Interviewer: The target is a head-tail adaptor protein from Brevundimonas: MMSFAGRVARMQDAVFQTLGEDADWAGFPDPVRVRYREFDAVEGFGGSQVLVADRVIMVRRSEIQSPVDGDLVVLVASGRRFRVTGDPKIDRKGRWVCVVAEE

The starting minibinder has 82 residues: QSEAERRFRRFLRKLEELERELSEDFFEALERNEGSDSEFTDLFREFQRYFRRQKRQARRLLRRLGSGGFSVEEFRRERRRQ

A model of the two together, with the target as the first chain:
């Protein structure tokens, strides 16, 4: 019987393989599977609100052990280039969540 | 196109299998008191919601493949919308 953590890892593998996409991550020889998300956030509580598109790239810890601020991530299919900004966060599902800025 | 449909159907079956297995592990851990705190329960509910979202996305894409022909680029664009 596989452990609870092992089943979570298998779930993430299936999700990233089917719903993710290939990316070249700086410093790694082979493409890794990532999930790229865009979502709108409302900023400000004063007298104005600004819609800001937050962009994240998620990658499994098993593929990238220590992503860092400034890492270049290139989505293979589109050629779009992103830089990791700030400190990546590991979530409870075993994914690094990296806020990125497109170049 | 029929290859794409088979791929998504296989993915859905795999997700349902993993979700069932994860649920069994969760309830087994509850019976042994290994994961009876609220944090463990919250984590499991987070995973249930995650499975539901992934299955919903895959089913949506599968229906569109069956009704109107989907390019890989359209699939990639749709994937990014969540």
């Amino acid at each position: 019987m596989m452990s609870f953590a092992g089943r979570v890892a298998r779930m993430q593998d299936a999700v990233f393989q089917t719903l993710g996409e290939d990316a070249d991550w700086a410093g790694f020889p082979d493409p890794v599977r990532v999930r790229y998300r865009e979502f709108d956030a409302v900023e400000g509580f004063g007298g104005s609100q600004v819609l800001v598109a937050d962009r994240v790239i998620m990658v499994r810890r098993s593929e990238i052990q220590s992503p860092v601020d400034g890492d270049l991530v290139v989505l293979v299919a589109s050629g779009r280039r992103f830089r990791v900004t700030g400190d990546p966060k590991i979530d409870r599902k075993g994914r690094w969540v990296c806020v990125v800025a497109e170049e | 196109q029929s290859e794409a449909e088979r791929r998504f159907r296989r993915f859905l079956r795999k997700l349902e299998e993993l979700e069932r297995e994860l649920s069994e592990d969760f309830f087994e851990a509850l019976e042994r008191n290994e994961g009876s705190d609220s944090e463990f329960t919250d984590l499991f509910r987070e995973f249930q919601r995650y499975f539901r979202r992934q299955k919903r996305q895959a089913r949506r894409l599968l229906r569109r493949l069956g009704s109107g022909g989907f390019s890989v680029e359209e699939f990639r664009r749709e994937r990014r919308r969540q």

What does the site look like?

Designer: The target's helices present hydrophobic Phe4, Val8, Met11, Val15 and Leu19, alongside Arg7 and Arg10. Its strands contribute Glu21 and Arg35 through Glu38, and a loop carries Arg92 and Lys93. Every structure and binding effect here is predicted by computation, not measured.

Interviewer: The starting design, our first baseline, has no reliable bound pose. What does F51Y do?

Designer: It gives a far better predicted binder and becomes the baseline. Tyr51, on binder helix 2, lies against target Met11 and Val15 and hydrogen-bonds to the Val8 backbone. The added hydroxyl plausibly helps fix the ring's position.

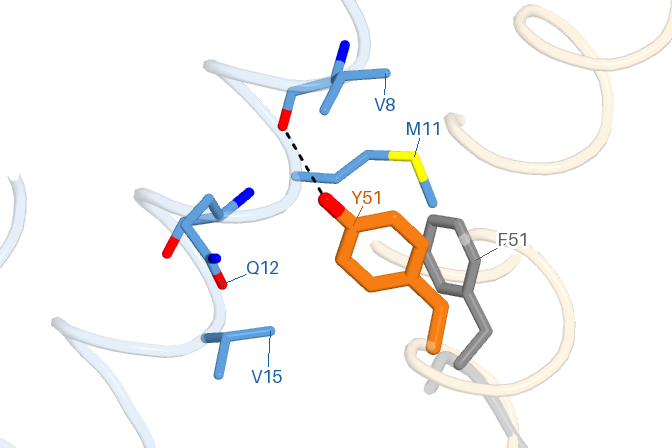
F51Y beside target Val8, Met11 and Val15, with the old side chain gray, the new orange and target residues blue. Here and below, any dashes link polar atoms that lie close in one sampled model; the discussion ignores those that don't recur across predictions.

Interviewer: And L43F, F47L and R79I together?

Designer: The modelled interface improves, so all three stay. Binder Phe43 reaches target Phe4 as well as Arg92, while binder Leu47 keeps target Phe4, Val8 and Lys93 but releases Arg92. On helix 3, Ile79 meets target Leu19 as the arginine did, probably as a more suitable hydrophobic partner. No single mutation can take the credit.

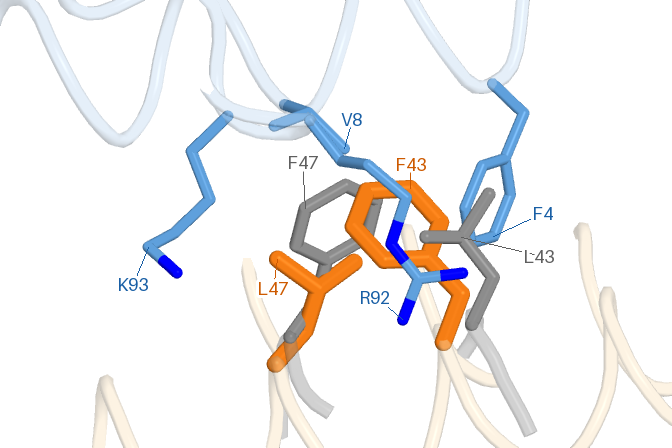
F47L and L43F with target Phe4, Val8, Arg92 and Lys93.

Interviewer: What about L15M, F44L and E46F?

Designer: The calculation strongly disfavors them, finding no dependable pose. In the baseline, binder Leu15 covers target Met11, binder Phe44 meets target Phe4, and binder Glu46 forms salt bridges with target Arg92 and Lys93. Disturbing any of these could be responsible.

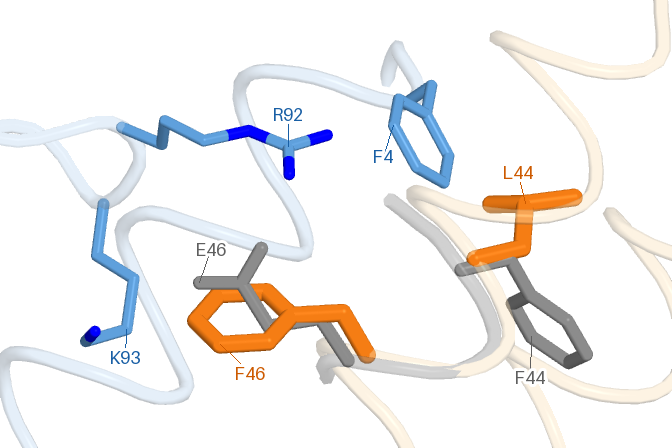
E46F and F44L with target Phe4, Arg92 and Lys93.

Interviewer: How do L18I and E39D fare?

Designer: They make a better predicted binder, the new baseline. On helix 1, Ile18 keeps leucine's contacts with target Arg10 and Met11 and adds Arg7. Binder position 39 only grazes target Arg92 either way. Isoleucine's branching may fit better, though this step does not isolate it.

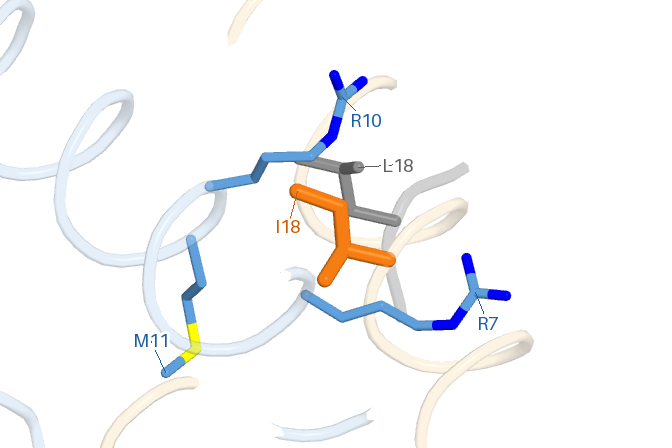
L18I with target Arg7, Arg10 and Met11.

Interviewer: What comes of E46R with Q57K?

Designer: The modelled interface deteriorates sharply. Binder Glu46 loses its salt bridge to target Lys93, and binder Gln57 its hydrogen bond to target Arg35. Neither replacement holds a contact, probably because both bring positive charge toward positive partners.

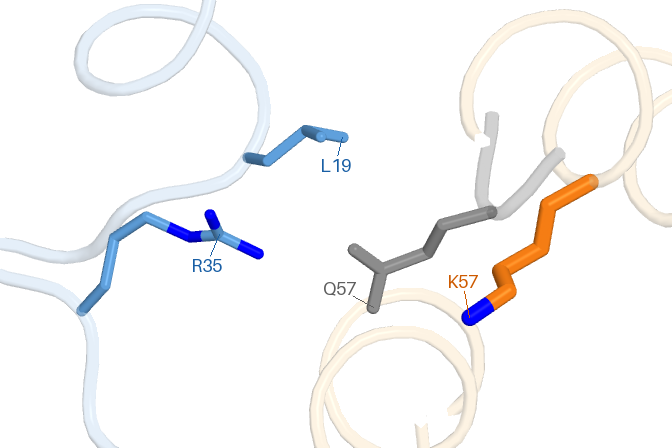
Q57K with target Leu19 and Arg35.

Interviewer: And R7L with Q82E?

Designer: Predicted binding is about the same, so the baseline stands. Binder position 7 gives up a hydrogen bond to the target's Gln17 backbone but escapes the like charge of target Arg33, perhaps an even trade. Binder position 82 keeps its backbone hydrogen bond to target Arg37.

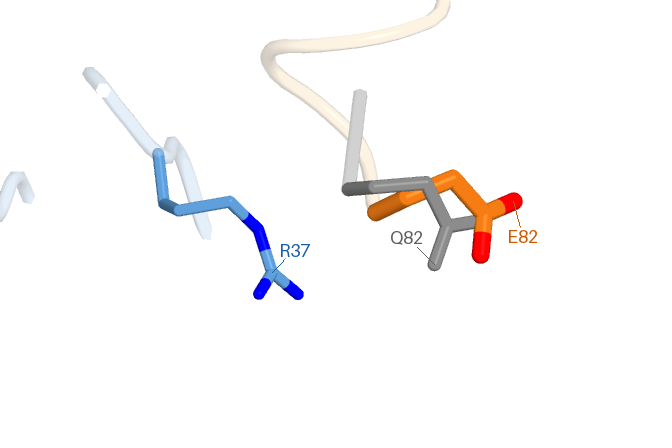
Q82E with target Arg37.

Interviewer: What happens with K14R and D39R?

Designer: The result is a poorer predicted binder. Binder position 14 brushes target Arg10 and Ala14 before, and only Ala14 after, while position 39 still skims target Arg92. Such faint contacts explain little, though reversing a charge near that basic loop may hurt.

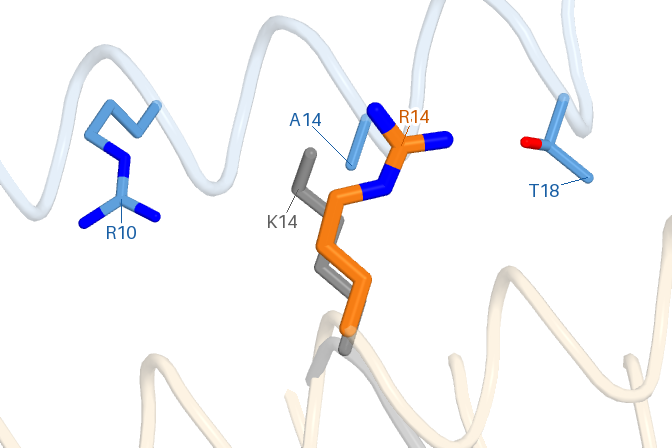
K14R with target Arg10, Ala14 and Thr18.

Interviewer: How about F43A and L47P?

Designer: They are heavily disfavored by the calculation, and the pose becomes uncertain. Both original side chains rest on target Phe4. Alanine removes most of one, and proline probably distorts helix 2.

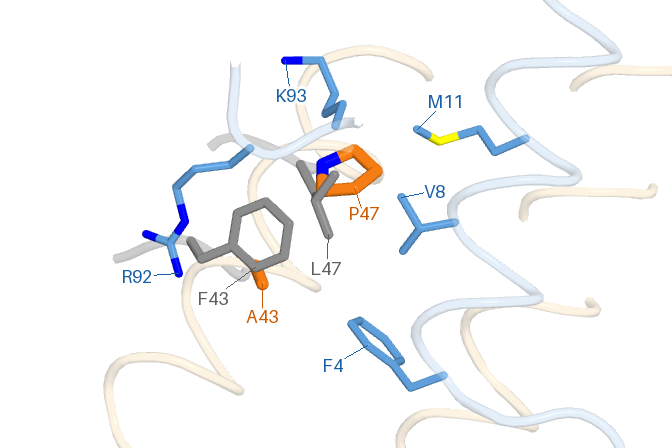
L47P and F43A with target Phe4, Val8, Arg92 and Lys93.

Interviewer: What do K14L, F43N and R80W give?

Designer: A much poorer predicted binder, without a trustworthy pose. Binder Asn43 replaces a ring on target Phe4 with a small polar group. Binder Arg80 also goes, and with it a salt bridge to target Glu21. Either loss seems a likelier cause than the peripheral mutation at 14.

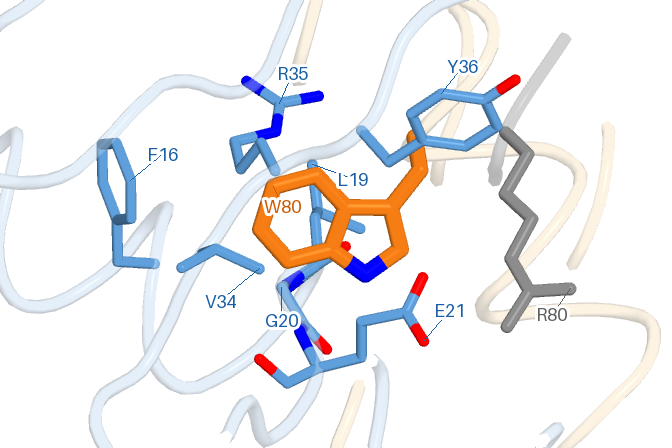
R80W, laid onto the earlier design's pose, with target Leu19, Glu21, Arg35 and Tyr36.

Interviewer: And F26L with L47Y?

Designer: The modelled interface deteriorates severely, leaving no convincing pose. Binder Phe26 hardly reaches target Phe4, whereas binder Leu47 sits among target Phe4, Val8 and Lys93. Phenylalanine fits at 47 in an earlier baseline, so tyrosine's hydroxyl is more suspect than its ring, though F26L may contribute.

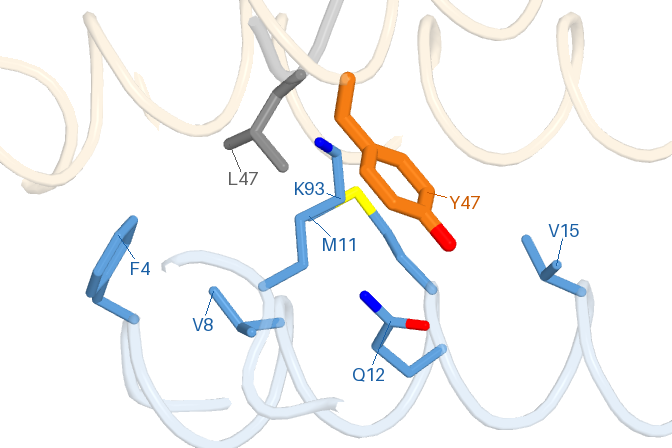
L47Y with target Phe4, Val8, Met11 and Lys93.

Interviewer: What is the effect of Q57W and I79N?

Designer: The calculation has no real preference, and neither is kept. Binder position 57 exchanges its hydrogen bond to target Arg35 for packing against Leu19, just as binder position 79 leaves that leucine. One hydrophobic contact may stand in for the other.

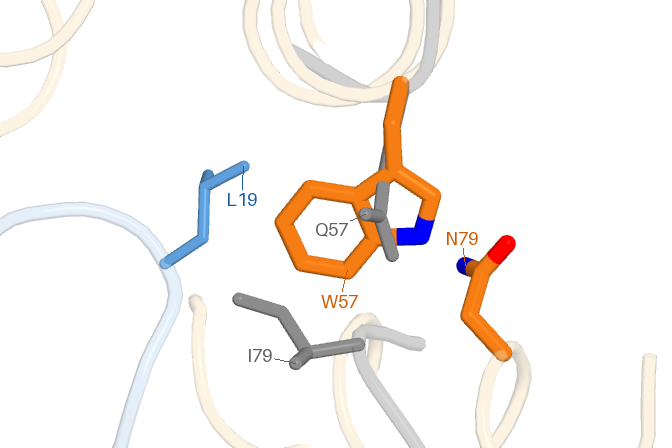
I79N and Q57W with target Leu19, the old binder laid onto the new pose.

Interviewer: What about E19F alone?

Designer: It is favored by the calculation and joins the baseline. Neither side chain at this helix 1 position steadily touches the target, so direct contacts do not explain it. Elsewhere, binder Phe8 gains target Leu19 and binder Glu46 regains target Arg92, while some other packing is lost. The effect may be indirect.

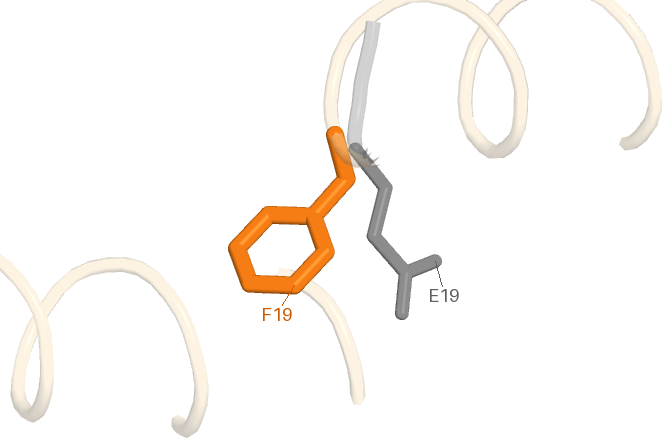
E19F, with no target residue close enough to be drawn.

Interviewer: How do R76Q and R80D compare?

Designer: The modelled interface is about as good, so the baseline holds. Binder position 76 trades its salt bridge with target Glu21 for a hydrogen bond and packing. Binder position 80 stays on target Tyr36, but swaps one like-charge neighbor, target Arg80, for another, target Glu21.

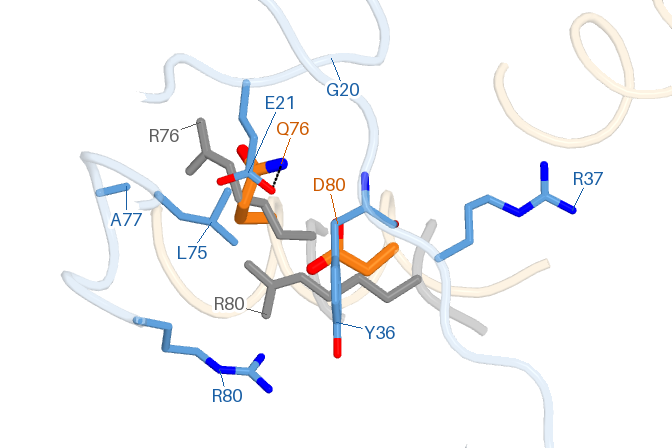
R80D and R76Q with target Glu21, Tyr36 and Arg80.

Interviewer: And R80D by itself?

Designer: Predicted binding again hardly moves, and the mutation is dropped. The contact with target Tyr36 persists and the same exchange of repulsions appears. With both charges nearby on the target, neither sign seems to have an advantage.

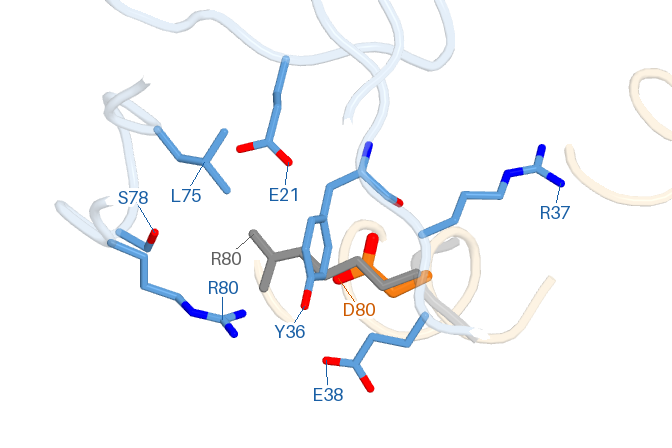
R80D with target Glu21, Tyr36, Glu38 and Arg80.

Interviewer: What follows from L47E and L61P?

Designer: The design is a far poorer predicted binder and cannot be placed reliably. Binder Glu47 would put a charge against hydrophobic target Phe4 and Val8. Binder Leu61 only brushes target Leu19, but proline there may break helix 2.

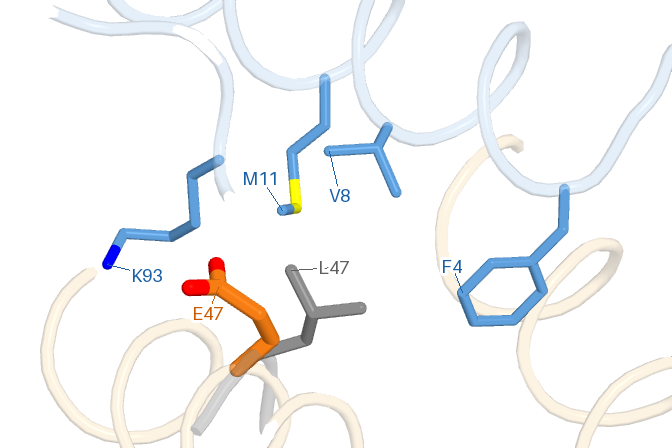
L47E, laid onto the earlier design's pose, with target Phe4, Val8, Met11 and Lys93.

Interviewer: What does Q82S do?

Designer: The calculation is essentially indifferent, so Gln82 stays. The binder's terminal residue bonds to target Arg37 through its backbone, which glutamine, glutamate and serine all supply.

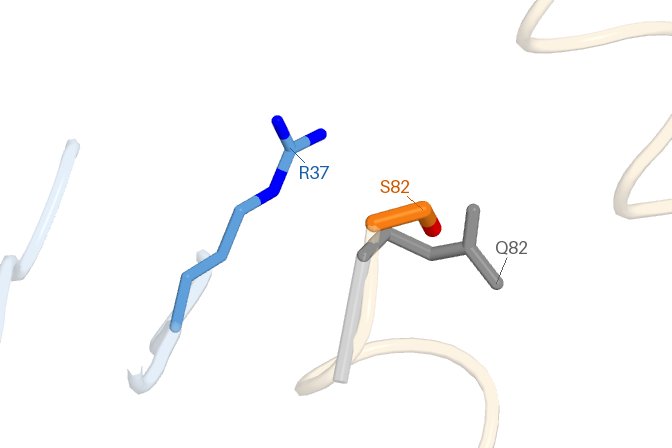
Q82S with target Arg37.

Interviewer: And R7S, K14L and F40A?

Designer: The modelled interface deteriorates. Binder position 7 has no stable contact before or after, and position 14 stays on target Ala14. Binder Ala40, however, no longer reaches target Phe4 as the phenylalanine did. That is the likeliest cause, although the mutations are not separated.

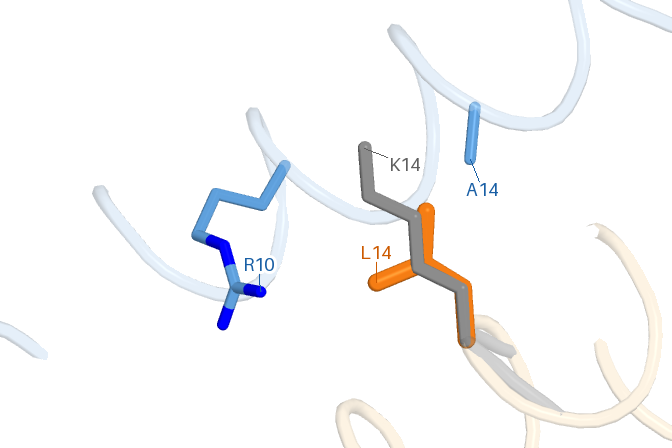
K14L with target Arg10 and Ala14.

Interviewer: Which design comes out best overall?

Designer: The one carrying L18I, E19F, E39D, L43F, F47L, F51Y and R79I: QSEAERRFRRFLRKLEEIFRELSEDFFEALERNEGSDSDFTDFFRELQRYYRRQKRQARRLLRRLGSGGFSVEEFRREIRRQ

It is a far better predicted binder than the start, with a confidently modelled interface. Notably, binder Tyr51 is not among its contacts. The neighboring Tyr50 covers target Met11 and Val15, so the first step's hydrogen bond may not be a lasting explanation.

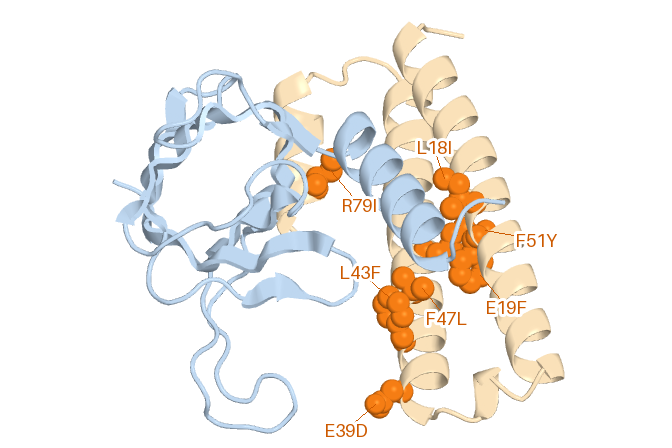
The whole final complex, with the target pale blue, the binder pale orange and side chains that differ from the start as orange spheres.

Interviewer: So what does this target want from a binder?

Designer: The predictions favor hydrophobic cover along its helical face. Binder Leu22, Phe40, Phe43 and Leu47 surround target Phe4. Binder Leu15, Ile18 and Tyr50 meet target Met11, and binder Phe8, Phe11 and Ile79 meet target Leu19.

Around that core, they favor complementary polar groups: acidic binder Glu21 and Asp25 facing target Arg7, and binder Glu46 facing target Arg92 and Lys93. Binder Gln54 and Gln57 hydrogen-bond to target Arg35, and binder Arg76 pairs with target Glu21, although 57 and 76 can change in some combinations. Binder positions 80 and 82 also tolerate some substitution.

The predictions disfavor combinations that shrink the rings on target Phe4, put polar groups at binder positions 43 or 47, point positive charge at the target's basic loop, or place proline in helix 2.